The target was a VbhA-family antitoxin protein from Micrococcaceae, possibly a single domain of it. The site lay on a largely helical surface that also took in a short connecting loop and the C-terminal tail. The binder was a 120-residue nanobody. All structures and outcomes below were computed, and none rested on a binding measurement.

Target sequence: MSTLKNKSGLTEAEVQSAVEFADAAQYLAGGCTSERARDLSREVLRGNMDADEAVEIRLAEILATGK

Starting nanobody: QVQLQESGGGLVQAGGSLRLSCAASGSTSNIRLMGWYRQAPGKQRELLASITSYGTPVYADSVKDRFTISRDNAKNTVYLQINSLKPEDTAVYYCNSITKVSRTELTDYWGQGTQVTVSS

Residues were numbered sequentially along each chain, not by an antibody scheme, and mutations always refer to the binder. In the starting model, CDR3 made most of the contacts, spanning the target's helices and its G30–S34 loop, while CDR1 and CDR2 lay against the target helix bearing L59, I62 and L63. Each candidate was built from and compared with the incumbent, the best design up to that point.

## Candidate 1

For S50R, L106V and Y109L, the predicted binding verdict was unfavorable. In the starting design, L106 of CDR3 lay against target V55, R58 and L59, Y109 hydrogen-bonded to target Q26, and S50 of CDR2 only grazed target L63. Valine has less reach than leucine, and leucine cannot form tyrosine's hydrogen bond, but the variant could not be placed reliably, so the cause remained open.

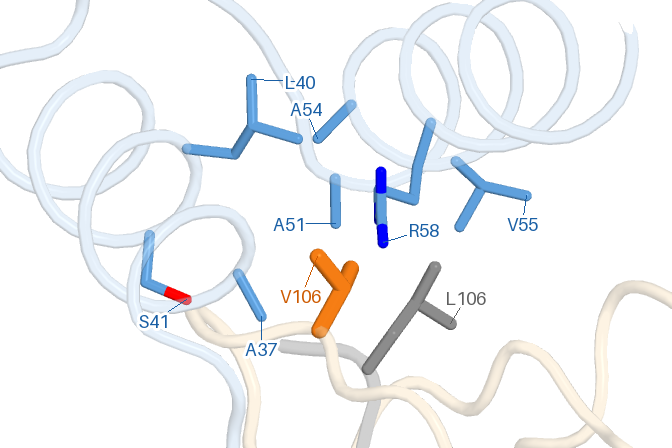
L106V near target V55 and R58, with the old side chain in gray, the new one in orange and target residues in blue. The close-ups each come from a single predicted structure, whose polar contacts are dashed; only those that persist from model to model count as bonds in the text.

## Candidate 2

Under R32A, T104I and E105G, predicted affinity held roughly steady, and the incumbent stayed. The pose shifted, and CDR1 position 32 moved from target L59 to V55. In CDR3, I104 kept the backbone hydrogen bond to target S41, while glycine removed a negative charge near target D23. That relief may have been offset by losses elsewhere, including the bond from binder Y109 to target Q26.

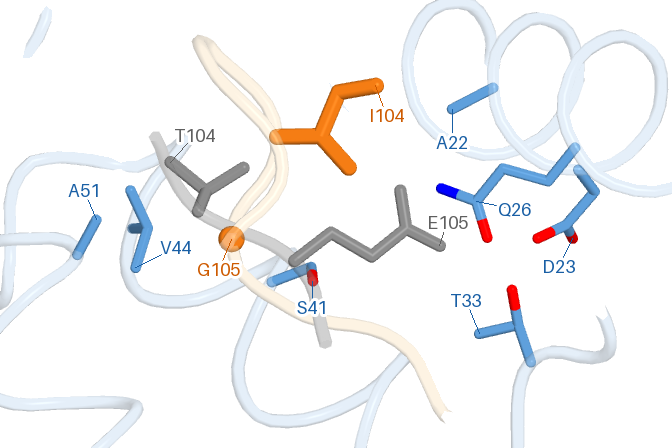
T104I and E105G near target D23, S41 and V44.

## Candidate 3

R103I, T104G and E105Q appeared inconsequential for predicted binding and were not kept. I103 touched target L45 instead of A51, G104 gave up the backbone bond to target S41, and neutral Q105 only brushed target A22 and S41. Again, a candidate that removed the like-charge pairing with target D23 brought no net gain.

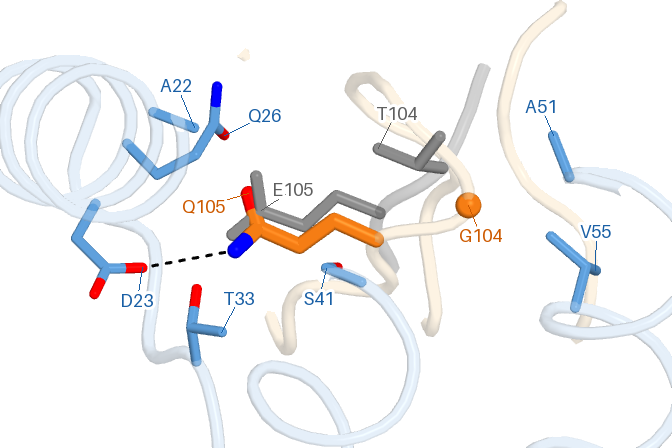
E105Q and T104G near target A22, D23 and S41.

## Candidate 4

After R32N and T104A, predicted binding was worse than the incumbent's. R32 had rested on target L59, and T104 had touched target V44 and bonded through its backbone to S41. No dependable pose emerged. Both positions had accepted small residues in earlier candidates, so loss of bulk did not readily explain the result.

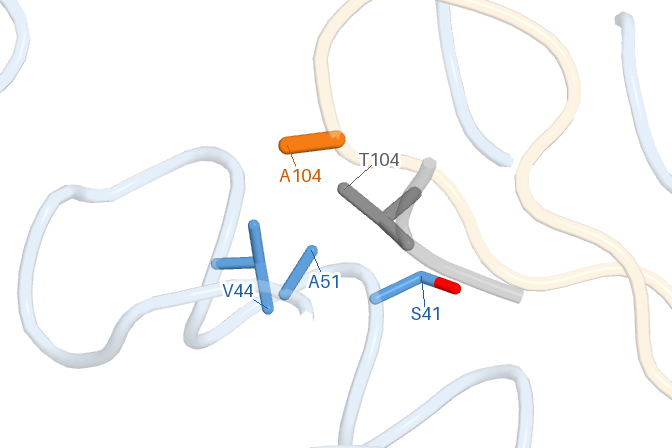
T104A near target S41, V44 and A51.

## Candidate 5

Looking at L33F, D108V and Y109R, the computed verdict was unfavorable. L33 of CDR1 had sat among target L59, I62 and L63, while D108 and Y109 held the end of CDR3 against target C32 and Q26. A rigid phenyl ring may have fitted that aliphatic patch poorly, but the binder's placement was too uncertain to assign blame.

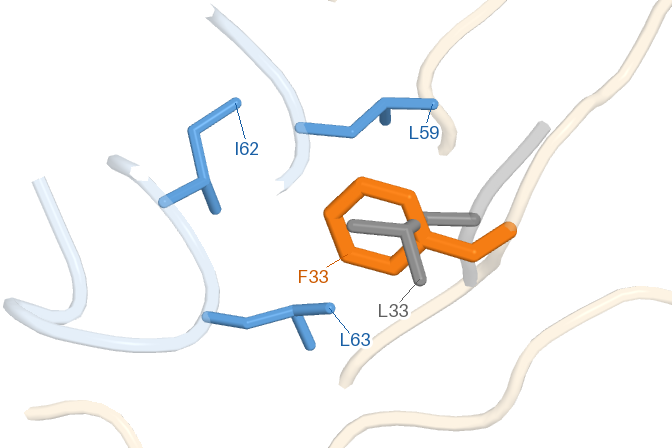
L33F near target L59, I62 and L63, with the variant laid onto the earlier design's pose.

## Candidate 6

Under I98F, E105I and T107A, all in CDR3, predicted affinity rose sharply, and this candidate became the incumbent. The pose shifted. Whereas I98 had touched target I62, F98 lay against target A37, V55 and R58. I105 replaced the acid near target D23 with a nonpolar contact to A22. A107 gave up threonine's hydrogen bond to target T33 and sat only loosely against the surface.

Added hydrophobic burial probably outweighed the lost bond, although no single mutation could be credited. In the new pose, binder K100 also reached target A51, and binder T104 reached target L45.

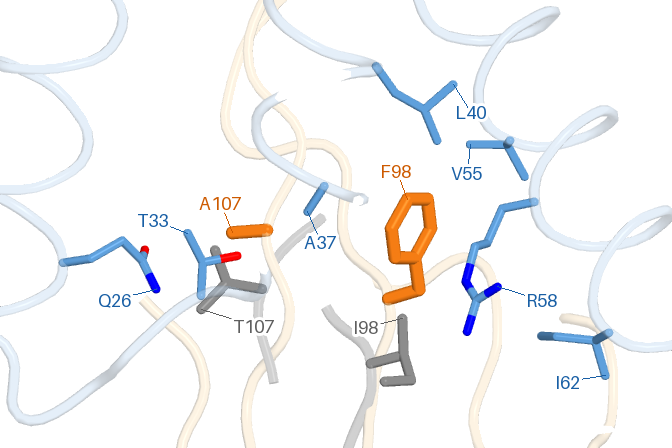
I98F and T107A near target T33, A37, V55 and R58.

## Candidate 7

D108E and Y109L appeared beneficial to predicted binding, and both were carried forward. In the incumbent, D108 hydrogen-bonded to target S34. E108, longer by one methylene, still bonded to S34, added a backbone hydrogen bond to target T33 and formed a salt bridge with target R58. L109 lost tyrosine's bond to target Q26 and only skimmed C32 and T33. The glutamate's extra reach was the more evident explanation, though the mutations were not tested separately.

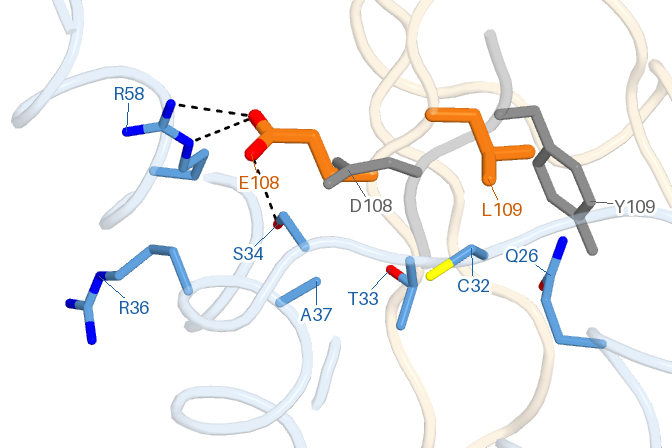
D108E and Y109L near target Q26, T33, S34 and R58.

## Candidate 8

After L33V, F98W and I105L, predicted binding was far worse than the incumbent's. L33 had covered target V55, R58 and L59, but the shorter valine scarcely reached V55. W98 kept target A37 and R58 and picked up R36, while losing L40 and V55. L105 kept target A22 and added L45. The loss plausibly reflected poorer coverage of the hydrophobic surface around target V55, along with a broken backbone bond between framework L47 and target G66.

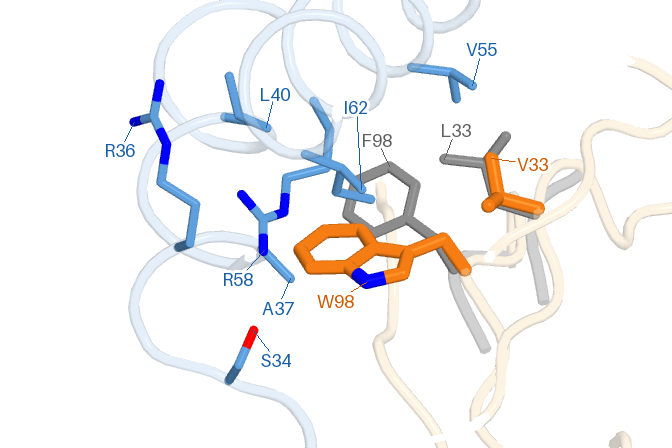
F98W and L33V near target R36, A37, L40 and V55.

## Candidate 9

For S50K and A107H, the predicted verdict was favorable, making this the new incumbent. K50 in CDR2 made fuller contact with target I62 than serine had. H107 settled against target A22, Q26 and T33, where alanine had left the surface mostly uncovered; a ring that is both flat and polar seemed suited to this mixed patch. The binder's N-terminus also engaged, with Q1 touching target A25, and V2 and Q3 hydrogen-bonding to target Q26 and A29, respectively.

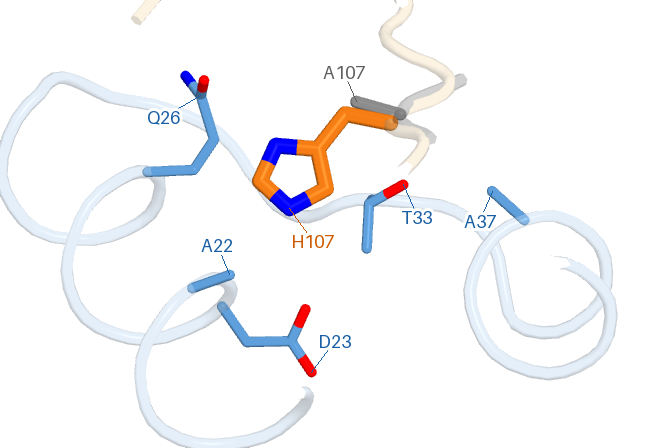
A107H near target A22, Q26 and T33.

## Candidate 10

Under K50S and V58A, predicted affinity fell steeply, and the incumbent was retained. These CDR2 residues had touched target I62 and L63, respectively, and neither smaller replacement kept a consistent contact. In this background, shortening both apparently left that end of the target helix with too little nonpolar support.

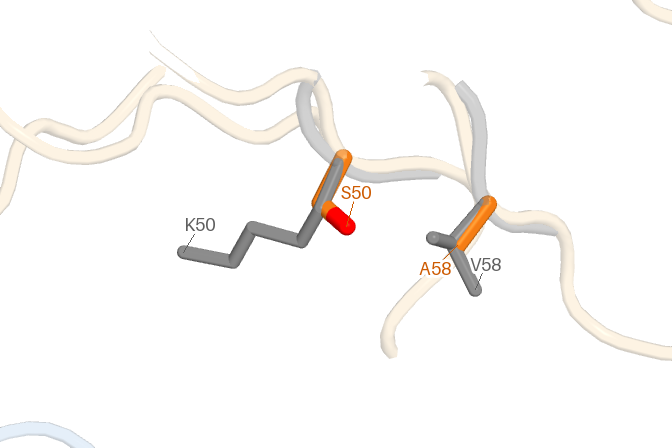
K50S and V58A, with the old binder laid onto the new pose and no target residue close enough to be drawn.

## Candidate 11

K100H and E108Y appeared strongly detrimental to predicted binding. In the incumbent, K100 formed a salt bridge with target D52, and E108 formed one with target R58 while also bonding to the T33–S34 segment. Mostly neutral histidine and uncharged tyrosine would be poor substitutes in those ion pairs. This was a likely cause, although the variant yielded no trustworthy pose to confirm it.

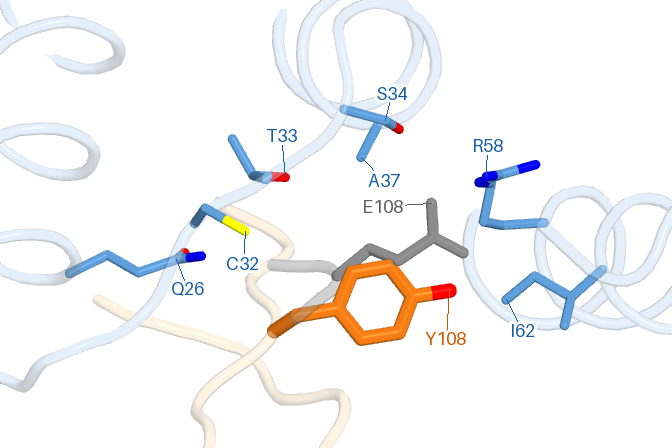
E108Y near target T33, S34 and R58.

## Candidate 12

After H107A and L109Y, predicted binding was much worse than the incumbent's. Alanine again made only glancing contact where histidine had covered target A22, Q26 and T33. Y109 regained its hydrogen bond to target Q26 and touched G31, but binder Q1 and V2 lost their contacts with target A25 and Q26. The restored bond evidently did not compensate, suggesting that the joint fit around Q26 mattered more.

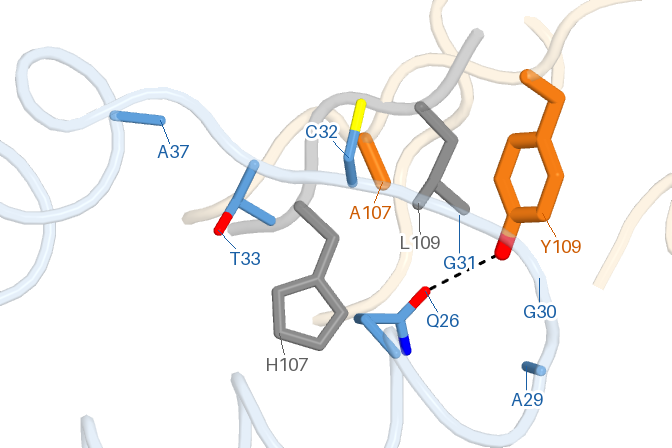
H107A and L109Y near target Q26, G31 and T33.

## Candidate 13

Looking at R103V and T104I, the computed verdict was strongly unfavorable. The pose shifted: V103 bonded through its backbone to target S41 and touched L45, while I104 left threonine's place at target V44 and L45 for A22 and T33. Despite gains elsewhere, binder Q1 and V2 lost their hold on target A25 and Q26. Candidate 2 had tolerated T104I, so the penalty probably came from this particular rearrangement and not from isoleucine as such.

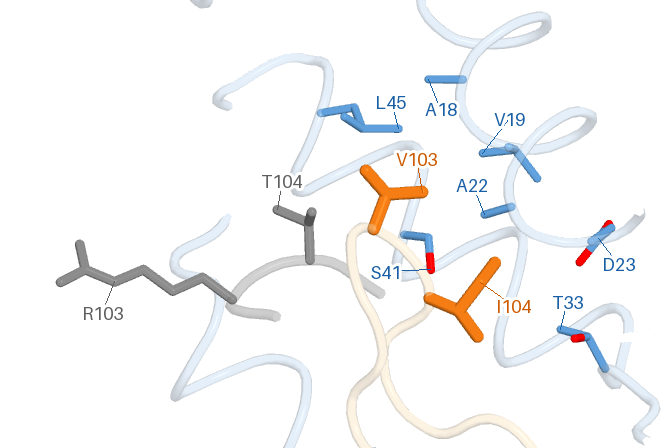
T104I and R103V near target A22, T33, S41 and L45, with the old binder laid onto the new pose.

## Candidate 14

Under R32K, L33I and L109Y, predicted affinity dropped substantially. K32 still touched target V55 but lacked arginine's salt bridge with target D52, despite carrying the same charge. I33 preserved leucine's contacts with target V55 and L59. Y109 added target G31, while neighboring binder E108 lost its backbone-to-backbone bond with target S34. The missing polar interactions were the likeliest explanation.

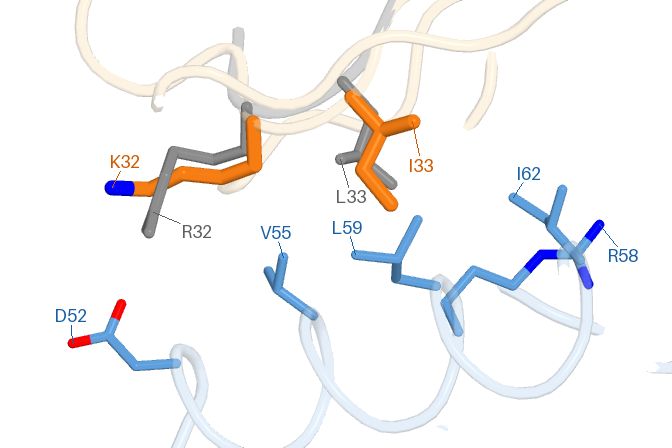
L33I and R32K near target D52, V55 and L59.

## Candidate 15

R103S, E108W and L109M appeared highly detrimental to predicted binding, and no pose could be assigned with confidence. R103 had been marginal to the interface, and L109 had rested on target Q26. As in candidate 11, an aromatic residue replaced E108, which suggested, without isolating it, a cost for losing the acid opposite target R58.

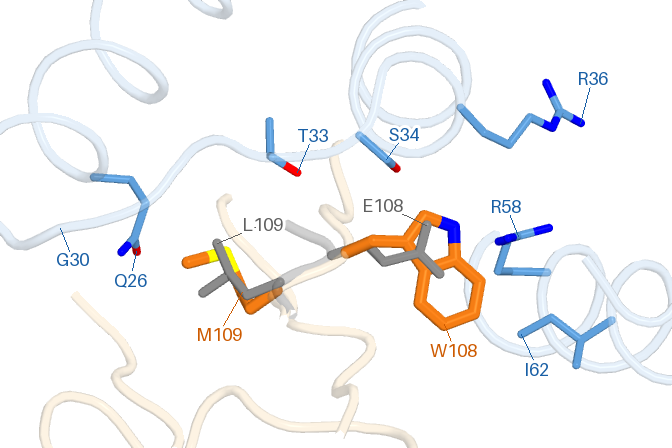
E108W and L109M near target Q26, S34 and R58, with the variant laid onto the earlier design's pose.

## Candidate 16

After K50Q, F98Q and L109I, predicted binding was far below the incumbent's. K50 had touched target I62, L109 had touched target Q26, and F98 had occupied the space beside target A37, V55 and R58. The variant's pose was unresolved, but exchanging a phenyl ring for a polar amide in that largely nonpolar space was a plausible liability.

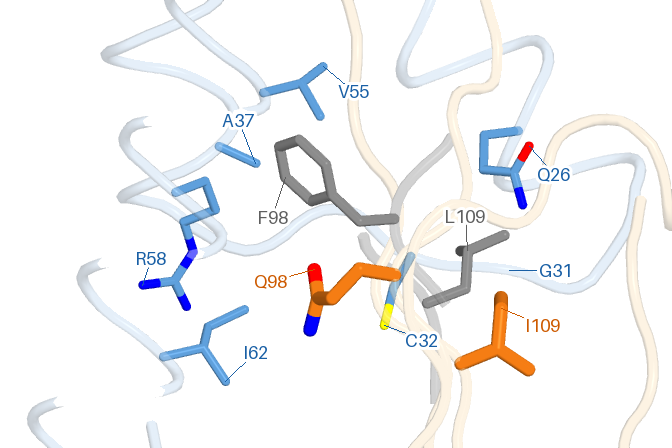
F98Q and L109I near target Q26, A37, V55 and R58.

## Candidate 17

For L33I, K50S and V58A, the predicted verdict was favorable, and all three passed into the new incumbent. I33 kept target V55 and L59 and also reached I62, which K50 had previously covered. S50 and A58 only grazed target L63, while binder T52 gained target L59 and binder F98 regained target L40.

This candidate differed from candidate 10 only by L33I, so that mutation turned a large predicted loss into a gain. The benefit seemed to depend on context, since I33 had not reached target I62 in candidate 14. The smaller CDR2 residues may have let the β-branched side chain settle closer to the helix.

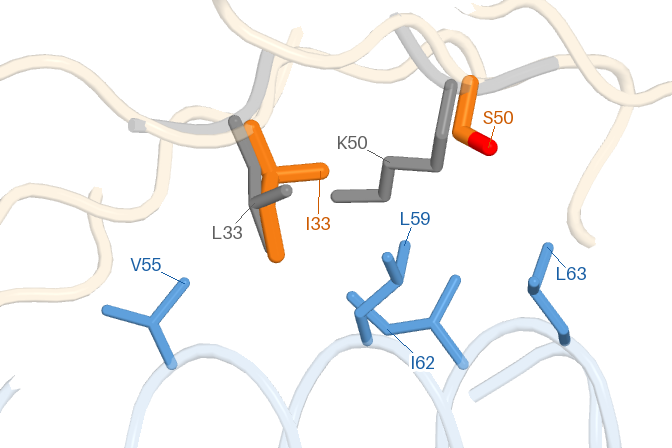
L33I and K50S near target V55, L59, I62 and L63.

## Candidate 18

Under F98E and K100Y, predicted affinity declined sharply. F98 had lain against target A37, L40, V55 and R58, and K100 had paired with target D52. The model gave no reliable placement. Burying a carboxylate among nonpolar residues would be costly even with R58 nearby, and tyrosine could not replace lysine's charge, so either mutation could have contributed.

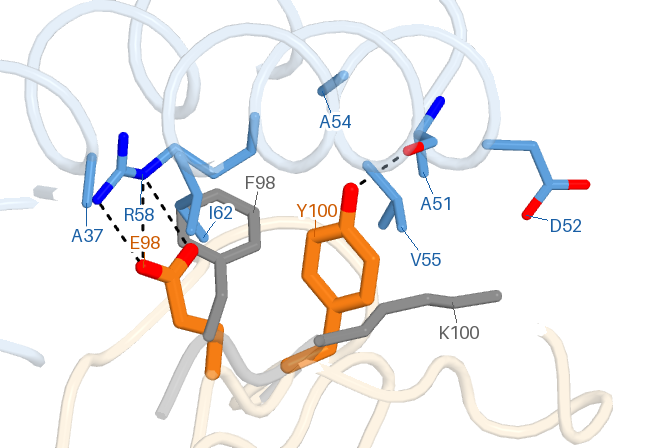
F98E and K100Y near target A37, D52, V55 and R58.

## Candidate 19

I33N, F98Y and L106I appeared strongly detrimental to predicted binding. Polar N33 kept only target L59, losing V55 and I62. Y98 moved away from target A37, L40 and V55 to lie against R58, L59 and I62, perhaps because its hydroxyl fitted the original space poorly. I106 kept the backbone bond to target S41 and spread onto A37, A51 and V55. This broader contact apparently could not offset the changes at binder positions 33 and 98.

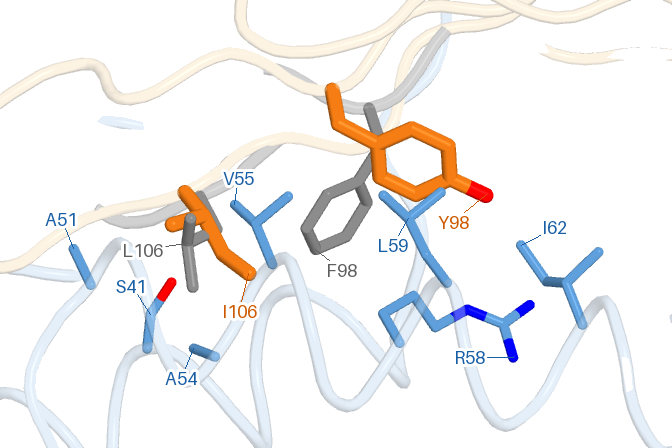
L106I and F98Y near target S41, A54, V55 and R58.

## What the predictions favored

Candidate 17 was the best design overall, with a confidently modelled interface and far better predicted binding than the start. It carried L33I, V58A, I98F, E105I, T107H, D108E and Y109L.

Final nanobody: QVQLQESGGGLVQAGGSLRLSCAASGSTSNIRIMGWYRQAPGKQRELLASITSYGTPAYADSVKDRFTISRDNAKNTVYLQINSLKPEDTAVYYCNSFTKVSRTILHELWGQGTQVTVSS

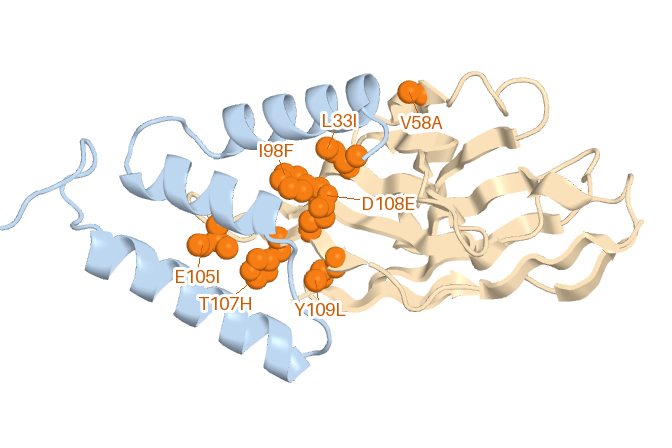
The whole final complex, with the target in pale blue, the binder in pale orange and side chains that differ from the start as orange spheres.

The predictions favored a closely fitted hydrophobic center. This comprised binder F98 against target A37, L40, V55 and R58, binder L106 against target L40 and A54, and binder I105 against target V19 and A22. Binder I33 covered target V55, L59 and I62 when paired with small residues at binder positions 50 and 58.

Around that center, the models favored complementary charge: binder R32 and K100 opposite target D52, and binder E108 opposite target R58 and bonded to the T33–S34 segment. Binder H107 and L109, together with the N-terminus, enclosed target Q26.

Most mutations were tested in groups, so the cautions were inferences. The predictions argued against polar, charged or larger replacements for binder F98, shorter or polar residues at position 33, and aromatic residues in place of K100 or E108. They also disfavored returning tyrosine to position 109 once H107 and the N-terminus were engaged, and shrinking both CDR2 positions 50 and 58 without the accompanying isoleucine at 33.